Scientist: The target is a GAF domain-containing protein from a Thermoproteota archaeon, and its partner is a 93-residue minibinder.

Target sequence: MSIKRKFILTLKEIEKIVNTTNLDSRGKVKEILKFLRKNFEKYNWIGIYLLQGDKLFLYEYEGNRETQHKVISLDKGLCGLAAREKRIINVSDVSLNPYYLECFPETKSELVVPIFKDGIVIGEIDIDSYKLNAFDSNDEWFISKVANLISEII

Starting binder: QEEEEEEEGSEEEQEEEELLEELEEDILEGFLQGNTQFMKVAVRFLGENFKPKNLKRTKKILKSLSSKMSKLAKTKKKAVRKRYRLFLRLLRQ

Predicted structure:
């Protein structure tokens, strides 16, 4: 299956989860994250942070490990950078990035995509990969679409 | 003179057309909502994935978007005109 086809099919399934009537918002997010990890082996850890005041709070995650970073200050890490600058942060090699705040020793690359609602950053999707340069422009577009869908339920 | 290639229905070709239509909507949505980052990533995705393989179709989509944005920029605030100029710069990349 081509990667483009895989993105399309995954988005259609995520839309079904968003529109389900038997889960609350947290349950929907949890299912979306499980589905993303199931479909994309390189997405080794996925978390959603919500912006509350000057801090990012871990809302839900999927991965083999619990992160130690359940609350992140806006002046810390790649998540803080993305929130302050209101843009996607895509780091192909975290060992070379001075803003990187280590979550897991296995992490090689990281993608952070802000979640916008009505032009305001309300949170972020944070993805860790154990592979170098795991995220290209296709992932940026795809996860941006997922962020838009999640914004409808949080 | 537009040449419409008579395409025999295939699952792959139908999926590609659906994605192209969705990308057009994504770019316009990003423009309308002031989501400059989303507009940028959608334009980049279109150019990297479709422009080399489907130049005629890609140009038609970009021309349609430019026409819609230009009309809005004439009747809307300065911020909308600034986003339109950004879109035009992205097309040159």
């Amino acid at each position: 299956m081509s990667i483009k086809r895989k993105f399309i099919l995954t988005l259609k399934e995520i839309e079904k989860i968003v529109n389900t009537t038997n889960l609350d918002s947290r349950g929907k997010v949890k299912e979306i994250l499980k589905f993303l990890r199931k479909n994309f082996e390189k997405y080794n850890w996925i978390g959603i942070y919500l912006l509350q005041g000057d801090k990012l709070f871990l809302y839900e995650y999927e991965g083999n490990r619990e992160t130690q970073h359940k609350v992140i200050s806006l002046d810390k890490g790649l998540c803080g950078l993305a929130a302050r600058e209101k843009r996607i942060i895509n780091v192909s090699d975290v060992s070379l990035n001075p803003y990187y705040l280590e979550c897991f020793p296995e992490t090689k690359s990281e993608l952070v995509v802000p979640i916008f609602k009505d032009g305001i950053v309300i949170g972020e999707i944070d993805i860790d990969s154990y592979k170098l340069n795991a995220f290209d422009s296709n992932d940026e577009w795809f996860i941006s679409k997922v962020a838009n869908l999640i914004s409808e339920i949080i | 003179q537009e040449e419409e290639e008579e395409e025999e229905g295939s699952e792959e070709e139908q999926e590609e057309e659906e994605l192209l239509e969705e990308l057009e909507e994504d770019i316009l949505e990003g423009f309308l909502q002031g989501n400059t980052q989303f507009m940028k990533v959608a334009v980049r995705f279109l150019g990297e994935n479709f422009k080399p393989k489907n130049l005629k179709r890609t140009k038609k989509i970009l021309k349609s978007l430019s026409s819609k944005m230009s009309k809005l920029a004439k009747t809307k605030k300065k911020a909308v005109r600034k986003r339109y100029r950004l879109f035009l710069r992205l097309l040159r990349q």

Where is the site?

Colleague: All structures and binding effects here are predictions, not measurements. The site centres on target Trp141, flanked by Asn138, Glu140, Ser144 and Lys145. A neighbouring target helix supplies Lys4, Arg5, Ile8 and Lys12, while Arg87, Ile88 and Phe116 form another edge. Two binder helices cover this surface. Each round is compared with the parent sequence, the best design so far.

Scientist: What would you anticipate for binding from Ala42Trp/Phe45Met?

Colleague: A predicted decline. In the binder's second helix, Ala42 only grazes target Trp141, whereas tryptophan presses against it and hydrogen-bonds to Ser144. Methionine keeps phenylalanine's contacts with target Asn138 and Trp141. Contacts shift elsewhere too, and neither substitution can be blamed alone.

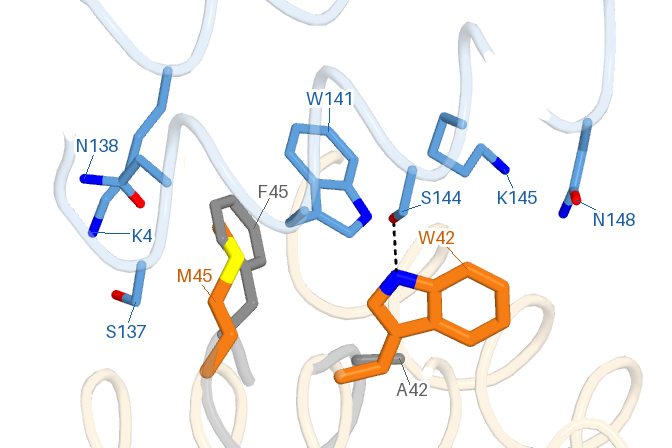
Ala42Trp/Phe45Met near target Asn138, Trp141 and Ser144, with old side chains gray, new ones orange and target residues blue. These views use one predicted model apiece and draw its polar contacts as dashes; the text goes by what most predictions agree on, which may be fewer bonds.

Scientist: Is Asp26Trp an upgrade over the parent sequence?

Colleague: No, a large predicted downgrade. Asp26, in the binder's first helix, hydrogen-bonds to target Trp141 and forms a salt bridge with Lys145. Bulky, uncharged tryptophan presumably cannot replace that carboxylate, though the variant cannot be placed reliably.

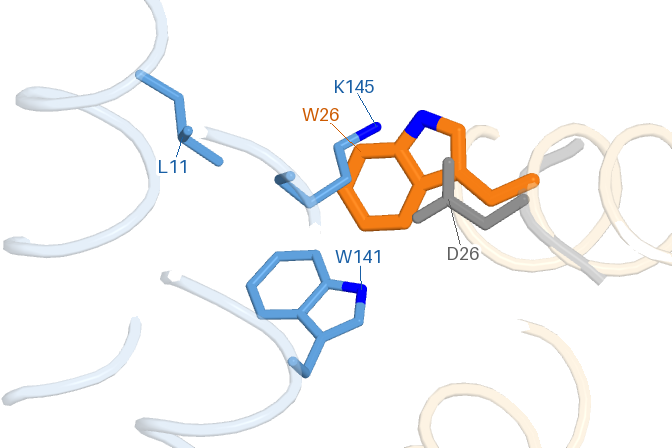
Asp26Trp overlaid on the parent's pose, near target Trp141 and Lys145.

Scientist: Is Arg44Gln/Phe45Ser likely to strengthen binding?

Colleague: No, it is predicted to weaken it greatly. In the second helix, Arg44 rests against target Ser137, and binder Phe45 against target Asn138 and Trp141. Losing the aromatic cover may matter, but two residues change and no trustworthy arrangement emerges.

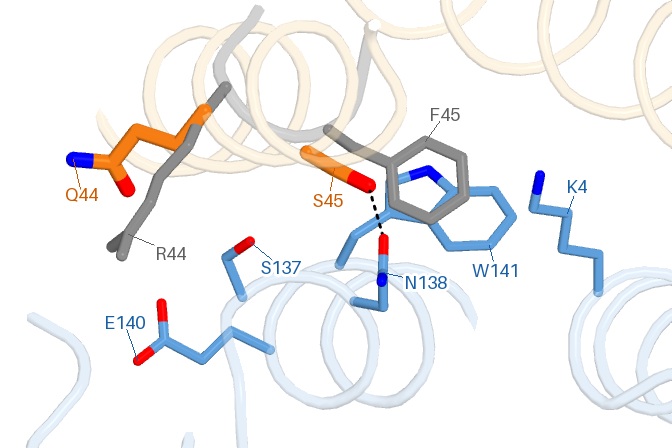
Arg44Gln/Phe45Ser near target Ser137, Asn138 and Trp141.

Scientist: How should Glu22Ile rank against the parent sequence?

Colleague: Above it in predicted binding, so it carries forward. This first-helix glutamate pairs with target Lys145 but lies near target Glu15. Isoleucine merely brushes target Trp141 and Lys145, so relief of charge repulsion may outweigh the lost bridge. Binder Arg44 also gains a salt bridge to target Glu140.

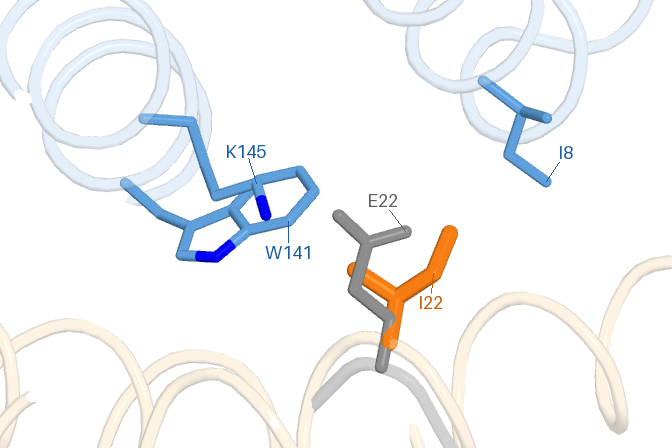
Glu22Ile near target Ile8, Trp141 and Lys145.

Scientist: What would you expect Glu18Tyr/Gln37Glu to do?

Colleague: Strengthen predicted binding, and both substitutions are kept. In the first helix, Tyr18 trades a salt bridge with target Lys12 for packing against it, still touching Ile8. In the second, Glu37 stays against target Arg87 but stops packing against Ile88. Either the broad ring or the complementary charge might help.

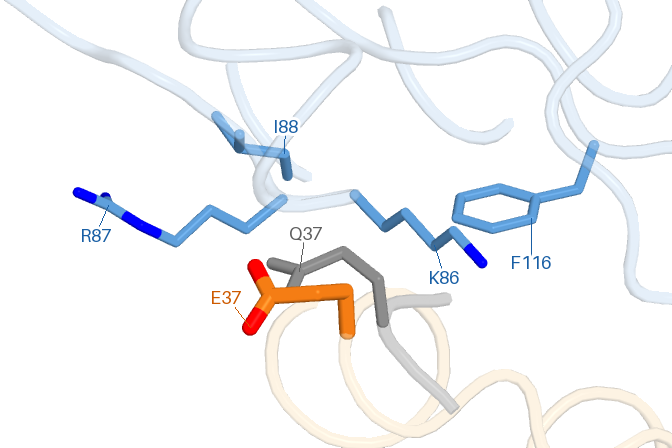
Gln37Glu near target Arg87 and Ile88.

Scientist: What outcome would you anticipate from Ile22Leu/Glu48Met?

Colleague: A decline in computed binding. Leucine loses isoleucine's faint touch on target Trp141. In the second helix, methionine lies against target Ser137 without glutamate's hydrogen bond, and binder Arg44 leaves that serine. Either substitution could be responsible.

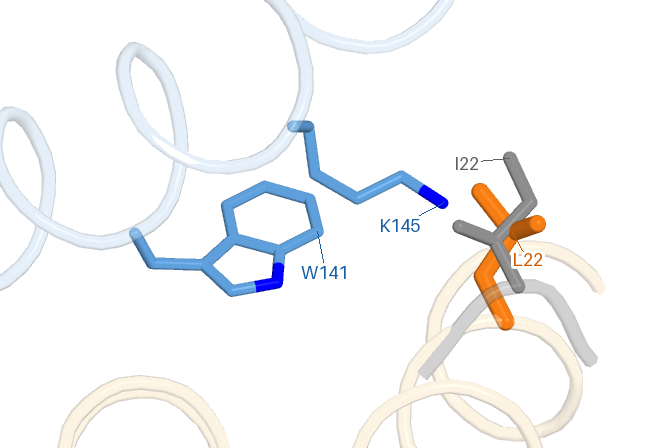
Ile22Leu near target Trp141 and Lys145.

Scientist: Is Gln33Ser/Val41Glu an upgrade?

Colleague: No, a predicted downgrade. Position 33 in the first helix, previously without a steady partner, gains a backbone hydrogen bond to target Gly119. In the second, Val41 sits against target Glu140 and Trp141, so glutamate there brings like charges together. Binder Asp26 also loses its hydrogen bond to target Trp141.

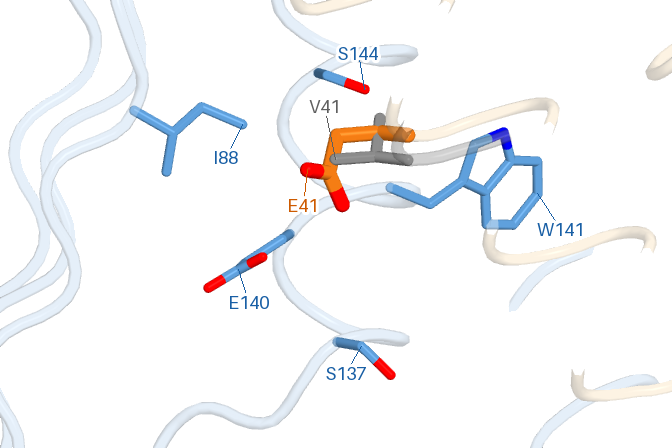
Val41Glu near target Ile88, Glu140 and Trp141.

Scientist: Is Glu16Asn/Asn35Thr likely to strengthen binding?

Colleague: No, the prediction is weaker binding. In the first helix, Asn16 replaces a salt bridge to target Lys4 with a hydrogen bond. Binder loop residue 35 touches target Phe116 either way, while binder Phe38 shifts from target Lys145 toward Ile88, Val113 and Phe116. This round cannot separate those effects.

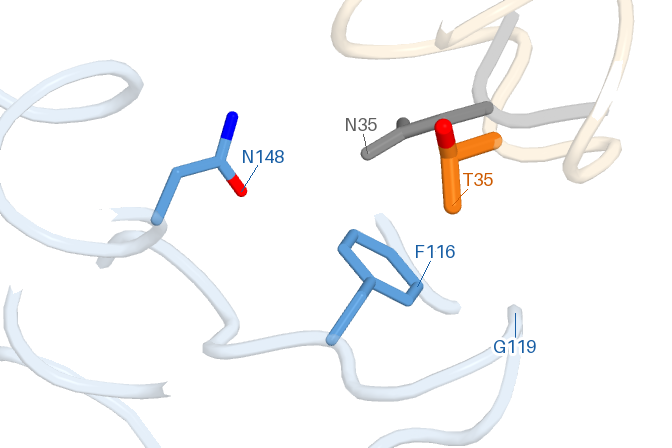
Asn35Thr near target Phe116, Gly119 and Asn148.

Scientist: Where does Leu23Met/Phe38Tyr rank?

Colleague: Below the parent sequence in predicted binding. First-helix residue 23 still contacts target Trp141. Second-helix residue 38 keeps target Ser144 and Lys145 but loses Asn148. Binder Asp26 loses its hydrogen bond, suggesting a disturbed fit around the target tryptophan.

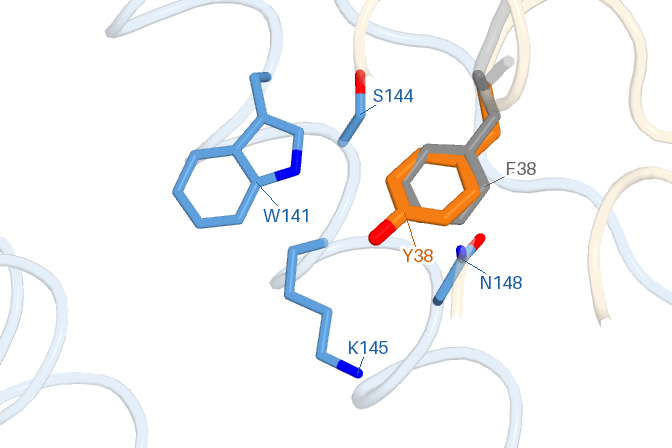
Phe38Tyr near target Ser144, Lys145 and Asn148.

Scientist: What should Glu16Asn/Pro52Lys do to binding, if anything?

Colleague: It is expected to strengthen it, and both join the parent sequence. Asn16 again swaps the salt bridge with target Lys4 for a hydrogen bond, while binder loop position 52 has no stable target contact before or after. The contacts don't explain the gain, and Glu16Asn also appears in a losing pair.

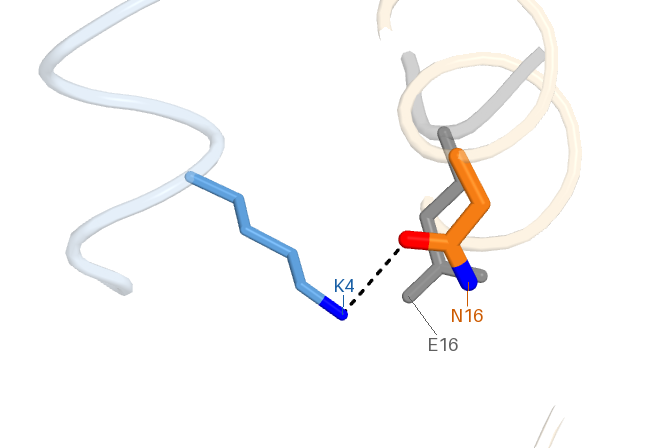
Glu16Asn beside target Lys4.

Scientist: What would you anticipate from Glu15Ile/Ile22Tyr?

Colleague: A predicted decline. In the binder's first helix, Ile15 touches target Lys4 and Arg5, giving up the Arg5 salt bridge and the Ile8 contact. Binder Tyr22 reaches target Ile8, Leu11 and Lys145 and hydrogen-bonds to target Glu15. Added contacts evidently don't guarantee improvement.

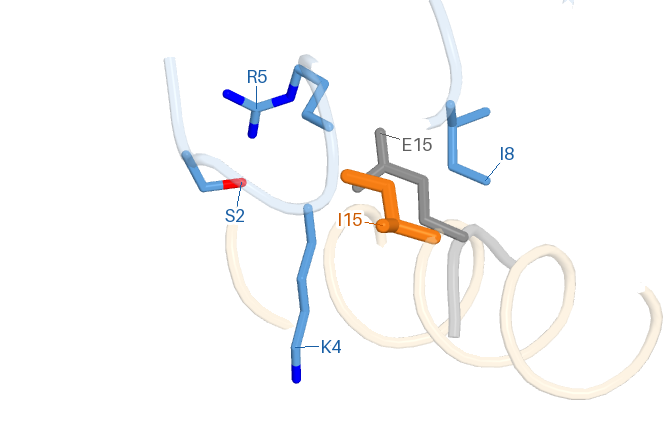
Glu15Ile near target Lys4, Arg5 and Ile8.

Scientist: Is Val41Glu alone an upgrade?

Colleague: No, a downgrade in modelled binding. Glutamate keeps valine's contacts and adds target Ile88, but brings its charge beside target Glu140. Binder Asp26 again loses its hydrogen bond, and binder Glu29 bonds to target Asn148 while approaching Glu152. Repulsion plausibly contributes in this setting.

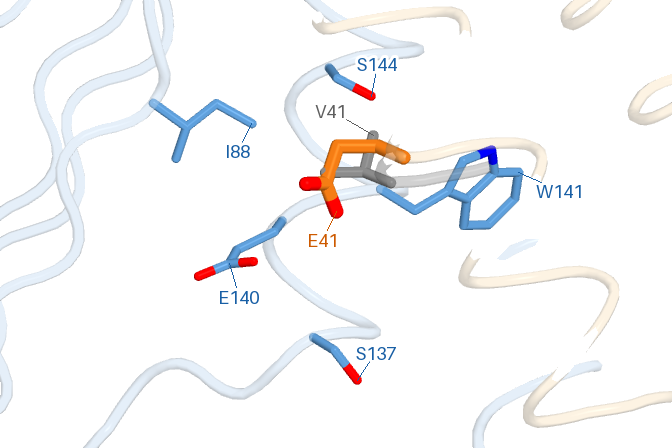
Val41Glu near target Ile88, Glu140 and Trp141.

Scientist: Is Tyr18Ile likely to strengthen binding?

Colleague: No, it is predicted to be neutral, so Tyr18 stays. Isoleucine retains target Ile8 but loses Lys12, and binder Glu15 loses its bridge to target Arg5 while gaining a hydrogen bond to Ser2. The ring appears dispensable.

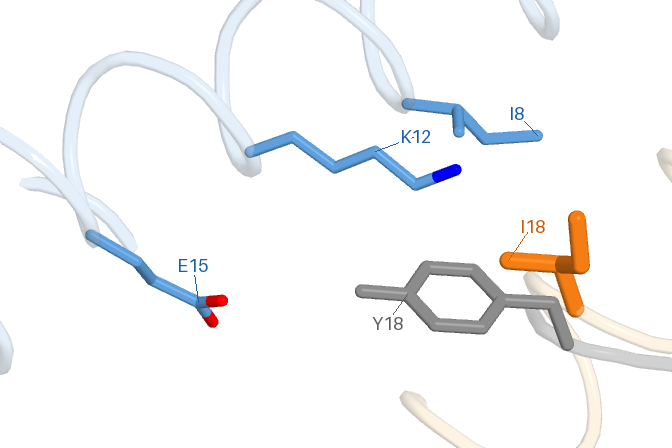
Tyr18Ile near target Ile8 and Lys12.

Scientist: How does Phe38Leu/Val41Glu rank?

Colleague: Level with the parent sequence in predicted binding, and it isn't adopted. Leucine preserves phenylalanine's contacts with target Ser144, Lys145 and Asn148. Binder Glu41 still neighbours target Glu140, but the binder's Asp26 hydrogen bond survives. Perhaps the smaller leucine leaves room to accommodate the glutamate.

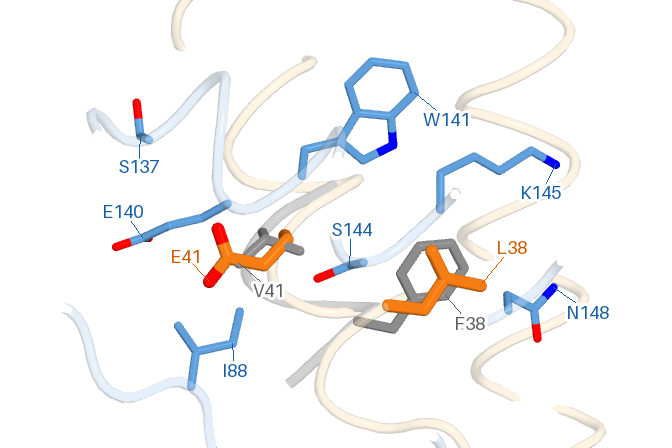
Phe38Leu/Val41Glu near target Glu140, Trp141 and Lys145.

Scientist: What would you expect from Ala42Ser?

Colleague: Essentially no predicted change, so alanine stays. Both small side chains only skim target Trp141, and the hydroxyl finds no steady target partner.

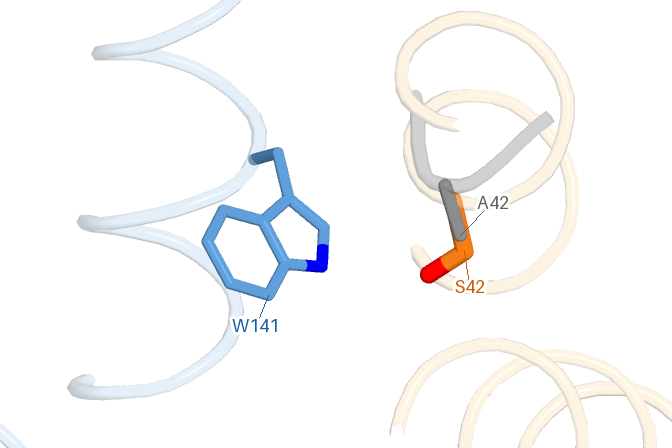
Ala42Ser beside target Trp141.

Scientist: If the binder carried Val41Glu/Val43Ile, what would you anticipate?

Colleague: A large predicted decline. Glu41 lies against target Ile88 and Trp141, no longer packing against Glu140 but still near its charge. Second-helix position 43 makes no lasting target contact either way. Binder Asp26 keeps its hydrogen bond, and the contacts leave the size of the drop unexplained.

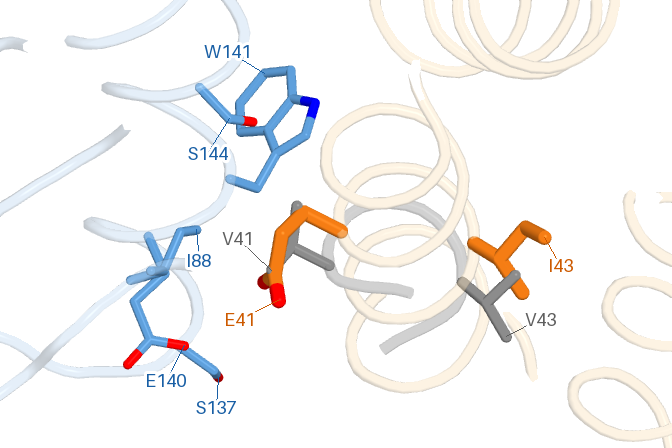
Val41Glu/Val43Ile with target Ile88, Glu140 and Trp141.

Scientist: Is Tyr18Ile/Glu48Lys an upgrade?

Colleague: No, a predicted sideways move, and neither is kept. Ile18 again loses target Lys12. Binder Lys48 retains the hydrogen bond to target Ser137, adds a salt bridge to Asp136 and touches Asn138, while binder Arg44 loses its Ser137 contact. Gains and losses may cancel.

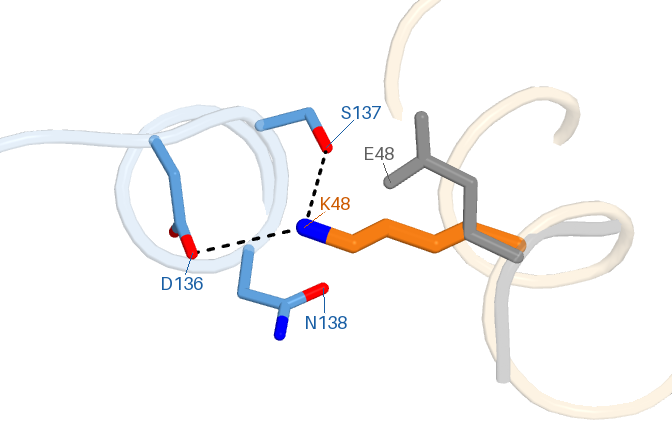
Glu48Lys near target Asp136, Ser137 and Asn138.

Scientist: Is Glu15Asp/Glu48Lys likely to strengthen binding?

Colleague: No, computed binding is about the same, so the parent sequence stands. The shorter Asp15 preserves the salt bridge to target Arg5 and the contact with Ile8. Binder Lys48 pairs with target Asp136 but loses the Ser137 hydrogen bond, possibly an even trade.

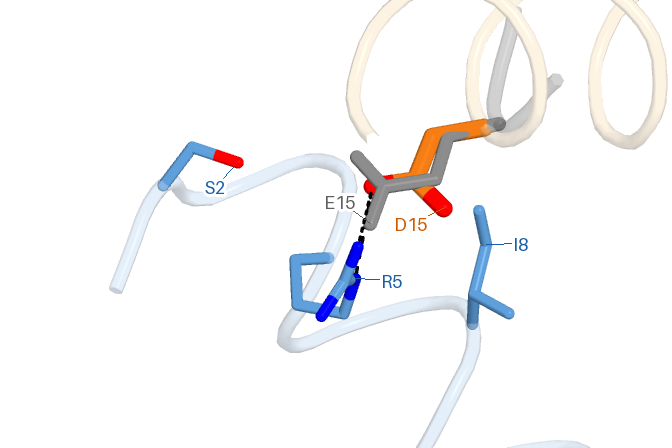
Glu15Asp near target Arg5 and Ile8.

Scientist: Which design is best overall?

Colleague: The one carrying Glu16Asn/Glu18Tyr/Glu22Ile/Gln37Glu/Pro52Lys. Its predicted binding is far better than the starting binder's, and its interface is modelled with confidence.

Final sequence: QEEEEEEEGSEEEQENEYLLEILEEDILEGFLQGNTEFMKVAVRFLGENFKKKNLKRTKKILKSLSSKMSKLAKTKKKAVRKRYRLFLRLLRQ

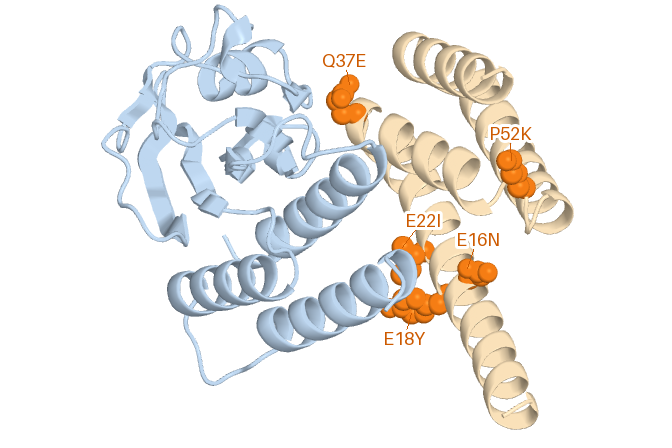
The final complex, with the target pale blue, the binder pale orange and side chains that differ from the start as orange spheres.

Scientist: What does this target want from a binder?

Colleague: The predictions favor hydrophobic binder residues Leu23, Val41 and Phe45 around target Trp141, with binder Asp26 linking that tryptophan and target Lys145. Nearby, binder Phe38 covers target Ser144, Lys145 and Asn148, and position 42 accepts small alanine or serine. Isoleucine is favored over glutamate at binder position 22, the only gain traced to a single substitution.

At the edges, the favored design offers an acid at 15 for target Arg5, tyrosine at 18 for target Ile8, though isoleucine also serves, and glutamate at 37 beside target Arg87. Binder position 48 appears to tolerate either charge with a polar partner.

The predictions argue against tryptophan at binder position 26 and generally against an acid at 41, which breaks even only alongside Leu38. Pairs replacing binder Phe45 or Ile22 also fare worse, so both are best retained, although those losses cannot be assigned to one substitution.